Scientist: How does a small protein grip a surface where strands and loops mix greasy side chains with charged ones? Burying the first kind pays, while burying the second costs water that needs replacing. The target is a bacterial right-handed beta helix domain-containing protein, and the binder is a 71-residue minibinder.

Target: MCLIEDCYFDNGDDCIAIKSGRNEDGRRIGIPSENIVIRRNEMRDGHGGVTIGSEISGGVKYVYAENNVMDSPNLDRALRIKTNSVRGGTIEHIYFKNNTVKSLKHEVVCIDMMYEEGDAGPHRPVVRHIEVEGLKSSGGRYGVKIAAYAHSPVTHFKMKDCVIDDVAYPLSLEHAAVSPAFEKVAINGEQINSLKSEKQSF

Starting binder: MPDDAPHIEIEPSSDSGDGPSYKVRIFPDRTEIELPNVKSPAEVSEDPDGTVHIRAERPNGRIVKIRIRLL

Predicted complex (target, then binder):
């Protein structure tokens, strides 16, 4: 178990990345990164919120990122999951709760299963049980962006009590979440209803 | 544990343009610190409770301050 709490990040270029090995080496070891708590941290500079991947071939489960303040002028993304079918791995039970983001440049929530090599390998990733609750964020290109596969959609994706403002595109959900759930989620002042997995742009 | 064991990295974003400045790798049983591009050796200390403190100055004058506690 790892606890990263009450940290003060005043760094120019860094992000927090969770990893569990790359490709065959990660699969051979076969040990997931698990039981990770990232809480009450203050990110006053840097590009990164919480990043999972892309070296997660061993899997990732039970990550709790909560009550963090992301006040970096250079922030790219608040929550990012990246993998592909060369990396594979099971990424599940990721909880992003009560985080505050002052501004960011790219995606507020990003799940990218087509990172780098894309669908070039035989190791279909599994991404499921991703929950975002109580998020307050402003700025960016996308509110929520999910880029998955028909053969490996993101499942059990939930957002609750979130307010996302000033994004260019509220949603981009490609093969996202067979049963996505949005409860009390406002993006650019508009309430978001629960959706089936399909691509949407506003 | 092997380098491909589960761990957390603090590393530069791909958008930085300046290349890697430092890397912190937090394993279940140890913390590894790479500081290849700093003005002077980083200050690293560990409290009796296992909290690791890292302070470094980057070439652009910015200060990196990191505090990590392992349970």
């Amino acid at each position: 178990m790892c606890l990263i709490e009450d940290c003060y990040f005043d760094n120019g270029d860094d992000c927090i990345a969770i990893k569990s090995g790359r490709n065959e080496d990660g699969r051979r070891i076969g040990i997931p990164s698990e039981n990770i708590v990232i809480r009450r941290n203050e990110m006053r500079d840097g590009h990164g919120g919480v990043t999972i991947g892309s070296e997660i071939s061993g899997g990732v489960k039970y990550v709790y990122a909560e009550n963090n303040v992301m006040d970096s002028p250079n922030l790219d993304r608040a929550l990012r999951i990246k993998t592909n079918s060369v990396r594979g791995g099971t990424i599940e039970h990721i909880y992003f709760k009560n985080n505050t983001v002052k501004s960011l440049k790219h995606e507020v929530v990003c799940i990218d299963m087509m990172y780098e090599e894309g669908d070039a390998g035989p190791h279909r990733p599994v991404v499921r049980h991703i929950e975002v609750e109580g998020l307050k964020s402003s700025g960016g290109r996308y509110g929520v962006k999910i880029a998955a596969y028909a053969h490996s959609p993101v499942t059990h994706f939930k957002m609750k009590d979130c307010v996302i403002d000033d994004v260019a595109y509220p949603l981009s959900l490609e093969h996202a979440a067979v049963s996505p759930a949005f409860e009390k989620v406002a993006i650019n002042g508009e309430q978001i209803n629960s959706l089936k997995s399909e691509k949407q742009s506003f | 544990m092997p380098d491909d064991a589960p761990h957390i990295e603090i590393e530069p974003s791909s958008d930085s343009g300046d290349g890697p400045s430092y890397k912190v790798r937090i394993f279940p049983d140890r913390t590894e610190i790479e500081l290849p591009n700093v003005k002077s050796p980083a200050e690293v200390s560990e409290d009796p409770d296992g909290t690791v403190h890292i302070r470094a100055e980057r070439p652009n004058g910015r200060i990196v301050k990191i505090r990590i506690r392992l349970l």

Colleague: All structures and outcomes here come from computation, not measurement. The starting binder has no reliably predicted position on the target.

Scientist: Does Ser13Leu, in a binder loop, favour or disfavour binding?

Colleague: It probably disfavours predicted binding. Leucine trades a small hydroxyl for a greasy branch, but neither version settles on the target, so contacts offer no explanation. The starting design remains the current lead.

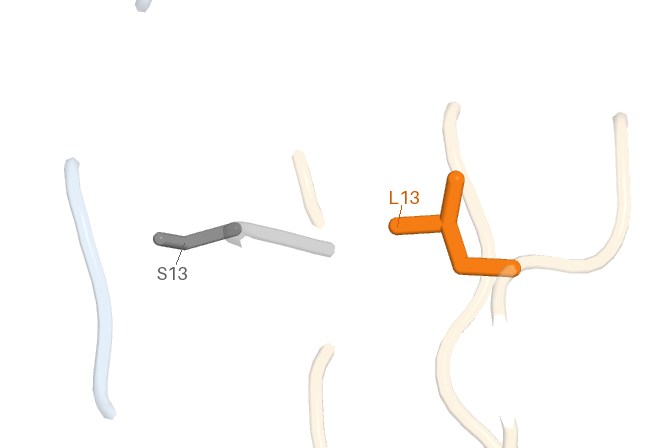
Ser13Leu, with no target residue near enough to draw; close-ups show old side chains in gray, new ones in orange and target residues in blue. Each close-up shows one of several predicted models, with close polar atoms joined by dashes; a bond that most other predictions lack is treated as absent in the text.

Scientist: What consequence does Arg69Trp have, in the binder's sixth strand?

Colleague: Predicted binding becomes weaker. A flexible positive side chain gives way to a bulky aromatic one, but with neither version convincingly placed, the cause is unclear. Arg69 stays.

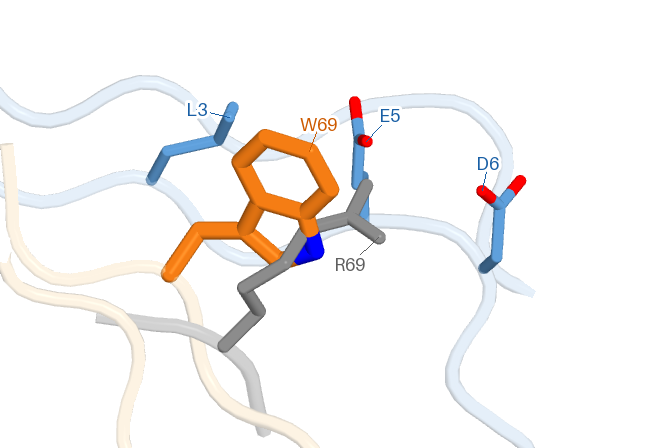
Arg69Trp with target Leu3, Glu5 and Asp6.

Scientist: Does Ile10Val, in the first strand, tend to improve or spoil binding?

Colleague: It seems to do neither in the predictions. Valine is one carbon smaller, and the binder still has no dependable position, so this says little about a formed interface. The replacement is dropped.

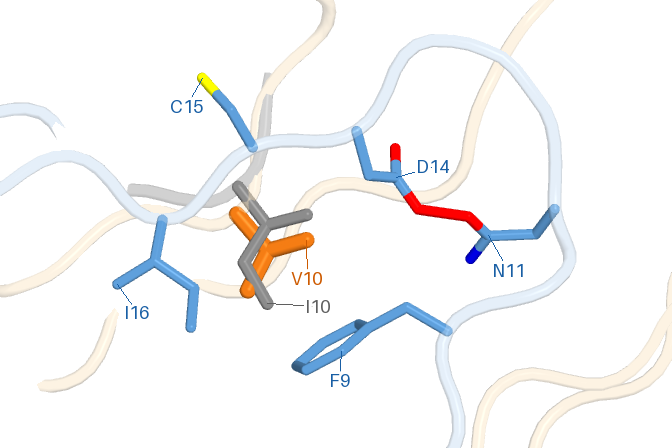
Ile10Val with target Phe9, Asn11, Asp14, Cys15 and Ile16.

Scientist: Say we combine Pro2Gly in the opening loop with Lys65Glu in the sixth strand. Gain, loss or no real change?

Colleague: No real change is predicted. Where nothing could be placed before, binder Glu65 now grazes target Tyr8 and Cys7, while Gly2 finds no lasting partner. Neither is kept.

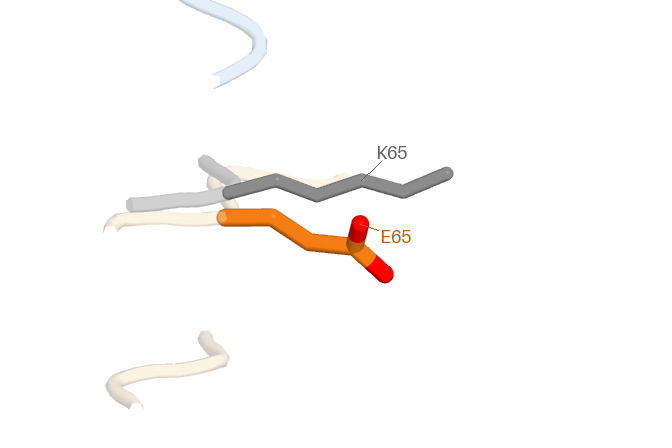
Lys65Glu, with no target residue near enough to draw.

Scientist: I only have budget for variants that improve binding. Does Glu11Gly, in the first strand, qualify?

Colleague: It qualifies; predicted binding goes up. The binder was unplaced with glutamate, whereas Gly11 makes a main-chain hydrogen bond with target Ala17, and its backbone also bonds to target Lys19. Removing the acidic side chain plausibly lets the strand approach closely. This variant becomes the current lead.

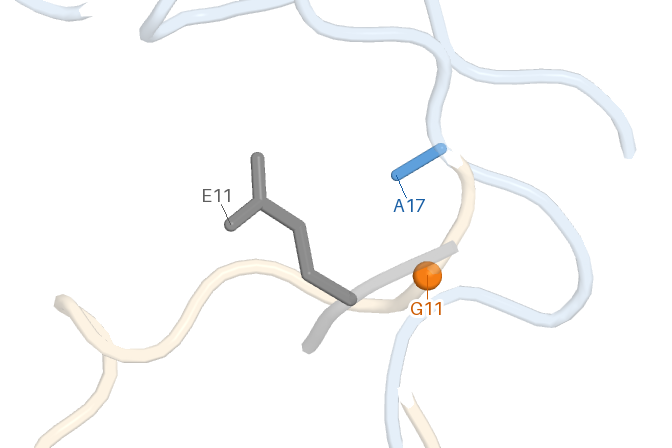
Glu11Gly with target Ala17.

Scientist: Do the loop replacements Ala5Leu and Ser14Arg together favour or disfavour binding?

Colleague: They strongly favour it in the predictions. Binder position 5 rests against target Ile29 before and after, and leucine may cover that greasy side chain more fully. Position 14 has no steady partner as either serine or arginine.

Nearby, binder Pro6 takes over from His7 against target Ile31, and binder Asp4 comes up against target Asp25 despite their like charges. Binder Leu70 loses its packing with target Cys2. Credit cannot be divided between the replacements, and both join Gly11 in the current lead.

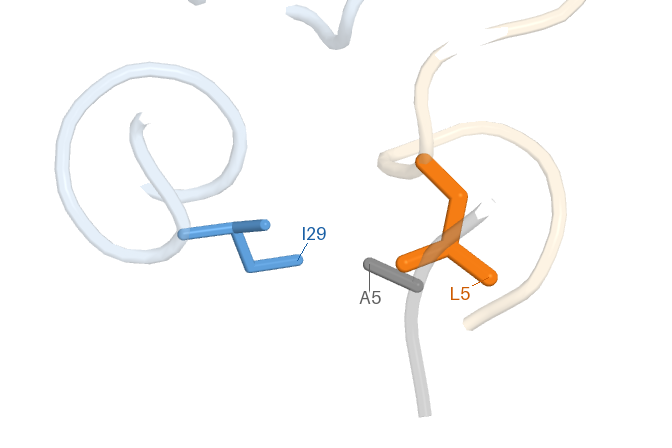
Ala5Leu with target Ile29.

Scientist: What does Leu70Ile, in the sixth strand, do to binding?

Colleague: Binding is expected to weaken. Both side chains only brush target Met1 and Cys2, so local contacts don't explain it. Farther off, binder His7 displaces Pro6 at target Ile31, and binder Asp4 leaves target Asp25. The altered branching may subtly change how the binder sits. Leu70 stays.

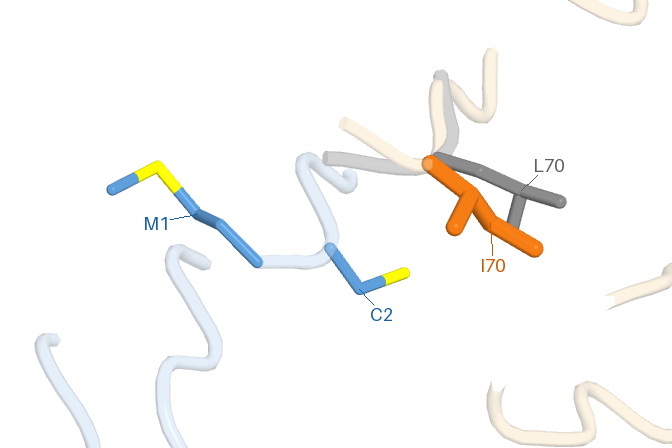
Leu70Ile with target Met1 and Cys2.

Scientist: Would Asp3Gly in the opening loop, with Lys65Ala in the sixth strand, improve or spoil binding?

Colleague: The pair tends to spoil predicted binding. Binder position 3 skims target Gly21 either way, and position 65 keeps its main-chain hydrogen bond with target Tyr8. A looser loop or a lost positive charge near an acidic target might matter, but the contacts single out neither. Both are set aside.

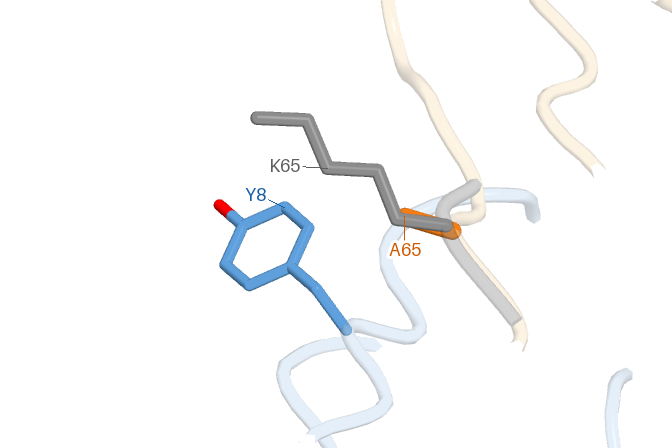
Lys65Ala with target Tyr8.

Scientist: Suppose we put Ile10Ala into the first strand. Gain, loss or no real change?

Colleague: A large predicted loss. In the current lead, binder Ile10 nestles against target Ile4 and Phe9, and with alanine the binder no longer docks convincingly. A methyl group is probably too small to fill that hydrophobic space. Valine made little difference earlier, but it retains more bulk, and that binder had no settled interface to lose. Ile10 stays.

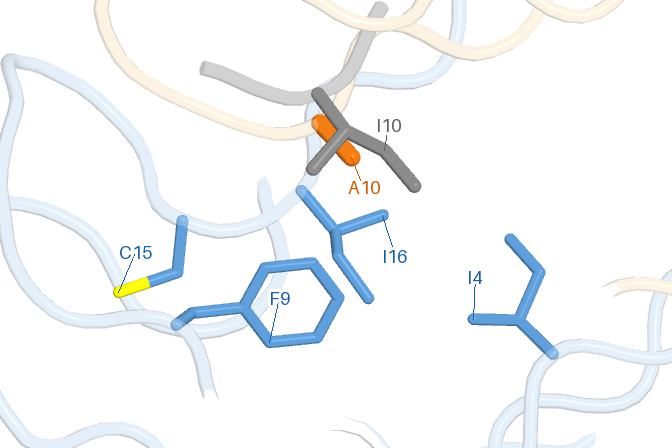
Ile10Ala with target Ile4, Phe9, Cys15 and Ile16.

Scientist: Does Glu9Arg, in the same strand, earn a place in my budget?

Colleague: It doesn't; predicted binding falls sharply. Binder Glu9 lies against target Lys19 and forms a salt bridge with it, while its backbone pairs with target Ala17. Arg9 holds no steady contact, plausibly because it brings a positive charge toward that lysine.

The binder shifts, and its Asp4 and Leu5 leave target Asp25 and Ile29. Its Tyr22 and Val24 reach target Phe9, and its Lys23 forms a salt bridge with target Asp13, but these do not compensate. Glu9 stays.

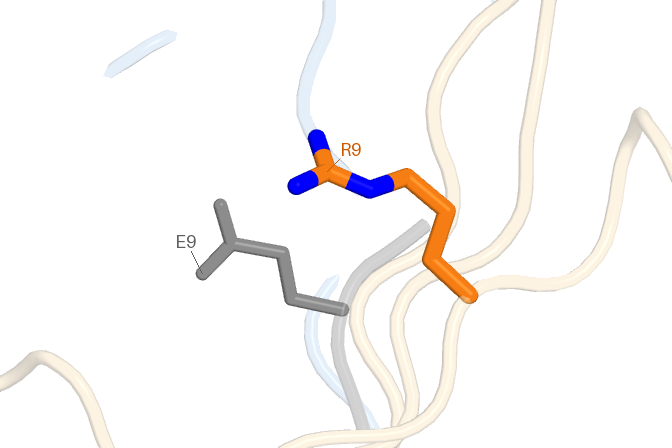
Glu9Arg, with no target residue near enough to draw.

Scientist: Is Gly11Asp, also in that strand, favourable or unfavourable?

Colleague: It is strongly unfavourable for predicted binding. In the current lead, binder Gly11 pairs backbones with target Cys15, a different register from when glycine first appeared. Asp11 has no lasting contact. The binder moves so that its Val24 takes over Cys15 and meets target Phe9, and its Lys23 pairs with target Asp13, while its opening loop lets go of Asp25 and Ile29.

Both acids fare worse than glycine here, suggesting that side-chain bulk, negative charge or both obstruct strand pairing. Gly11 stays.

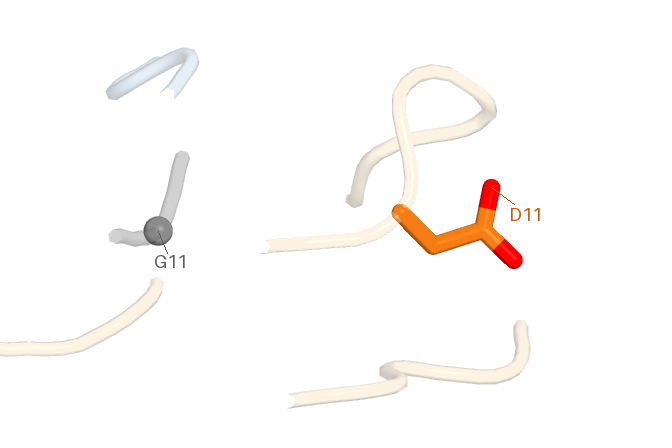
Gly11Asp, with no target residue near enough to draw.

Scientist: What follows from Asp4Glu in the opening loop?

Colleague: Modelled binding becomes weaker. Binder Asp4 already sits against the like-charged target Asp25. Glutamate keeps that pairing and also reaches target Ile29. Perhaps the longer acid crowds a greasy spot without relieving the repulsion, though the contacts don't establish that. Asp4 stays.

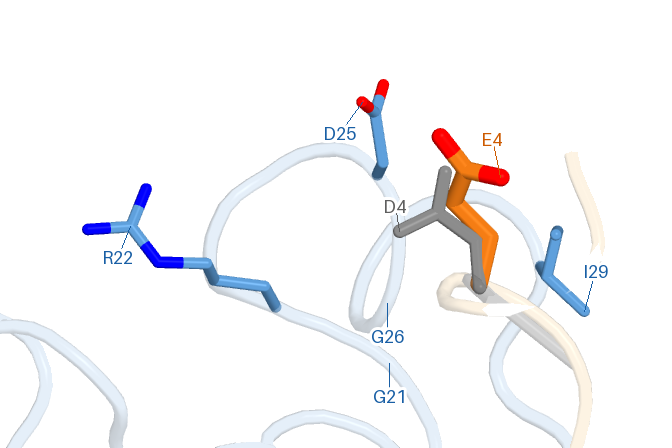
Asp4Glu with target Gly21, Arg22, Asp25, Gly26 and Ile29.

Scientist: Do Ile8Val in the first strand and Pro28Arg in a loop tend to improve or spoil binding?

Colleague: Together they spoil predicted binding badly. Binder Ile8 fits against target Met1, Ile4 and Ile36, and binder Pro28 leans on that same Met1. After the replacements, no reliable placement remains. Shrinking one hydrophobic side chain and putting a charge beside this greasy patch could each contribute. Neither is kept.

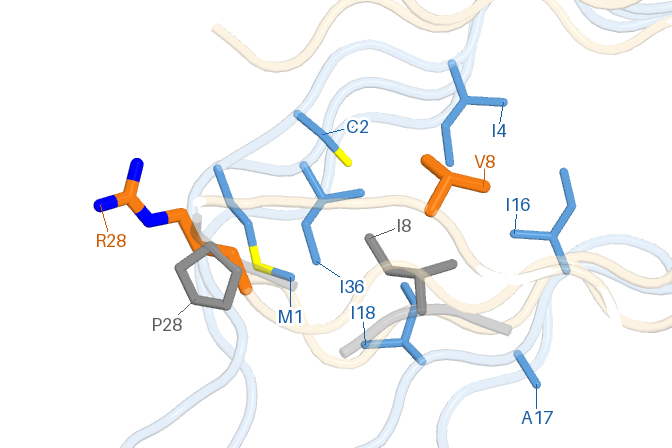
Ile8Val and Pro28Arg with target Met1, Cys2, Ile4, Ile16, Ala17, Ile18 and Ile36.

Scientist: Say we pair Pro28Arg with another loop replacement, Pro36Gly. Gain, loss or no real change?

Colleague: A large loss is predicted, and the binder's position again becomes uncertain. Binder Pro28 had contacted target Met1, whereas Pro36 had no steady partner. That makes the shared Arg28 a suspect, but it never appears alone, and glycine could loosen the binder's fold. Both prolines stay.

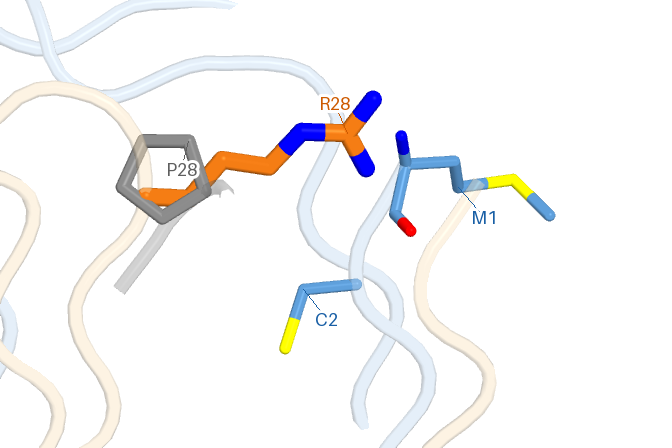
Pro28Arg with target Met1 and Cys2.

Scientist: Does Asp4Gln in the opening loop, with Arg62His in the sixth strand, qualify for my budget?

Colleague: It doesn't; computed binding drops steeply. Glutamine removes the like-charge pairing with target Asp25, but makes no stable contact in its place. Binder Arg62 had lain along target Asp10 and Asn11 and formed a salt bridge with target Asp45. The shorter, mostly neutral histidine touches and hydrogen-bonds to Asp10 only.

Binder Ile8 and Pro28 also leave target Met1, with Ile8 meeting Cys2, and binder Val64 leaves target Phe9. New hydrogen bonds from binder Ser13 to target Asp13 and binder Arg58 to the target Asp10 backbone do not make up for it. The lost salt bridge is a plausible cause, but the replacements cannot be separated. Neither is kept.

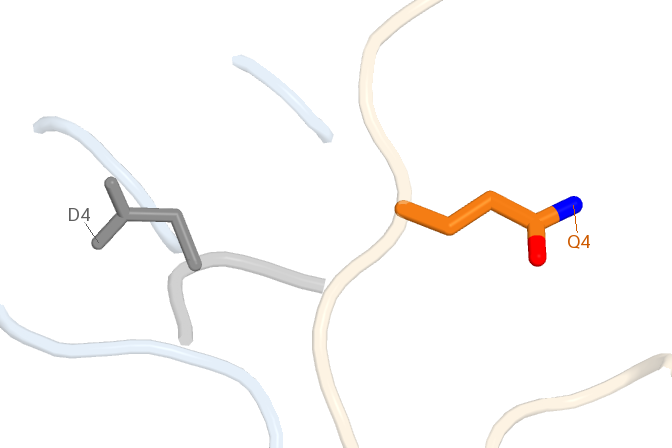
Asp4Gln, with no target residue near enough to draw.

Scientist: Which design comes out best overall?

Colleague: The one carrying Ala5Leu, Glu11Gly and Ser14Arg. Its predicted binding is far better than the start's, and its interface is confidently modelled.

Final binder: MPDDLPHIEIGPSRDSGDGPSYKVRIFPDRTEIELPNVKSPAEVSEDPDGTVHIRAERPNGRIVKIRIRLL

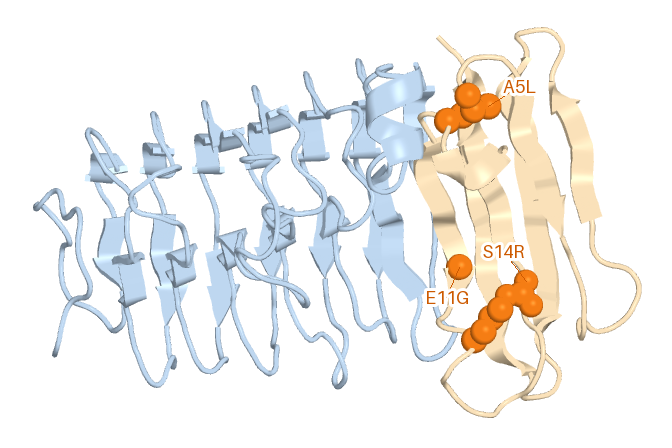
The whole final complex, with the target pale blue, the binder pale orange and side chains that differ from the start as orange spheres.

Scientist: What does this target want from a binder?

Colleague: The predictions favour backbone pairing along two binder strands. His7, Glu9, Gly11 and the adjoining Ser13 pair with target Lys19, Ala17, Cys15 and Asp13. On the other side, binder Ile63, Lys65, Arg67, Arg69 and the terminal Leu71 pair with target Asp10, Tyr8, Glu5, Leu3 and Met1.

Between those strands they favour substantial hydrophobic side chains, with binder Ile8, Ile10, Ile26, Val64 and Ile66 covering the patch around target Ile4 and Phe9. Binder Pro28 adds cover at target Met1, and Leu5 and Pro6 at target Ile29 and Ile31. Charges are best matched, with binder Glu9 facing target Lys19, Arg62 facing Asp45 and Arg67 facing Glu5, although several of these contacts are never varied alone.

In the binder, the predictions argue for glycine over an acid at 11, and against arginine at 9, alanine at 10, glutamate at 4 and isoleucine at 70. More tentatively, since the evidence comes from paired replacements, they discourage shrinking Ile8 or giving up Pro28 or Arg62.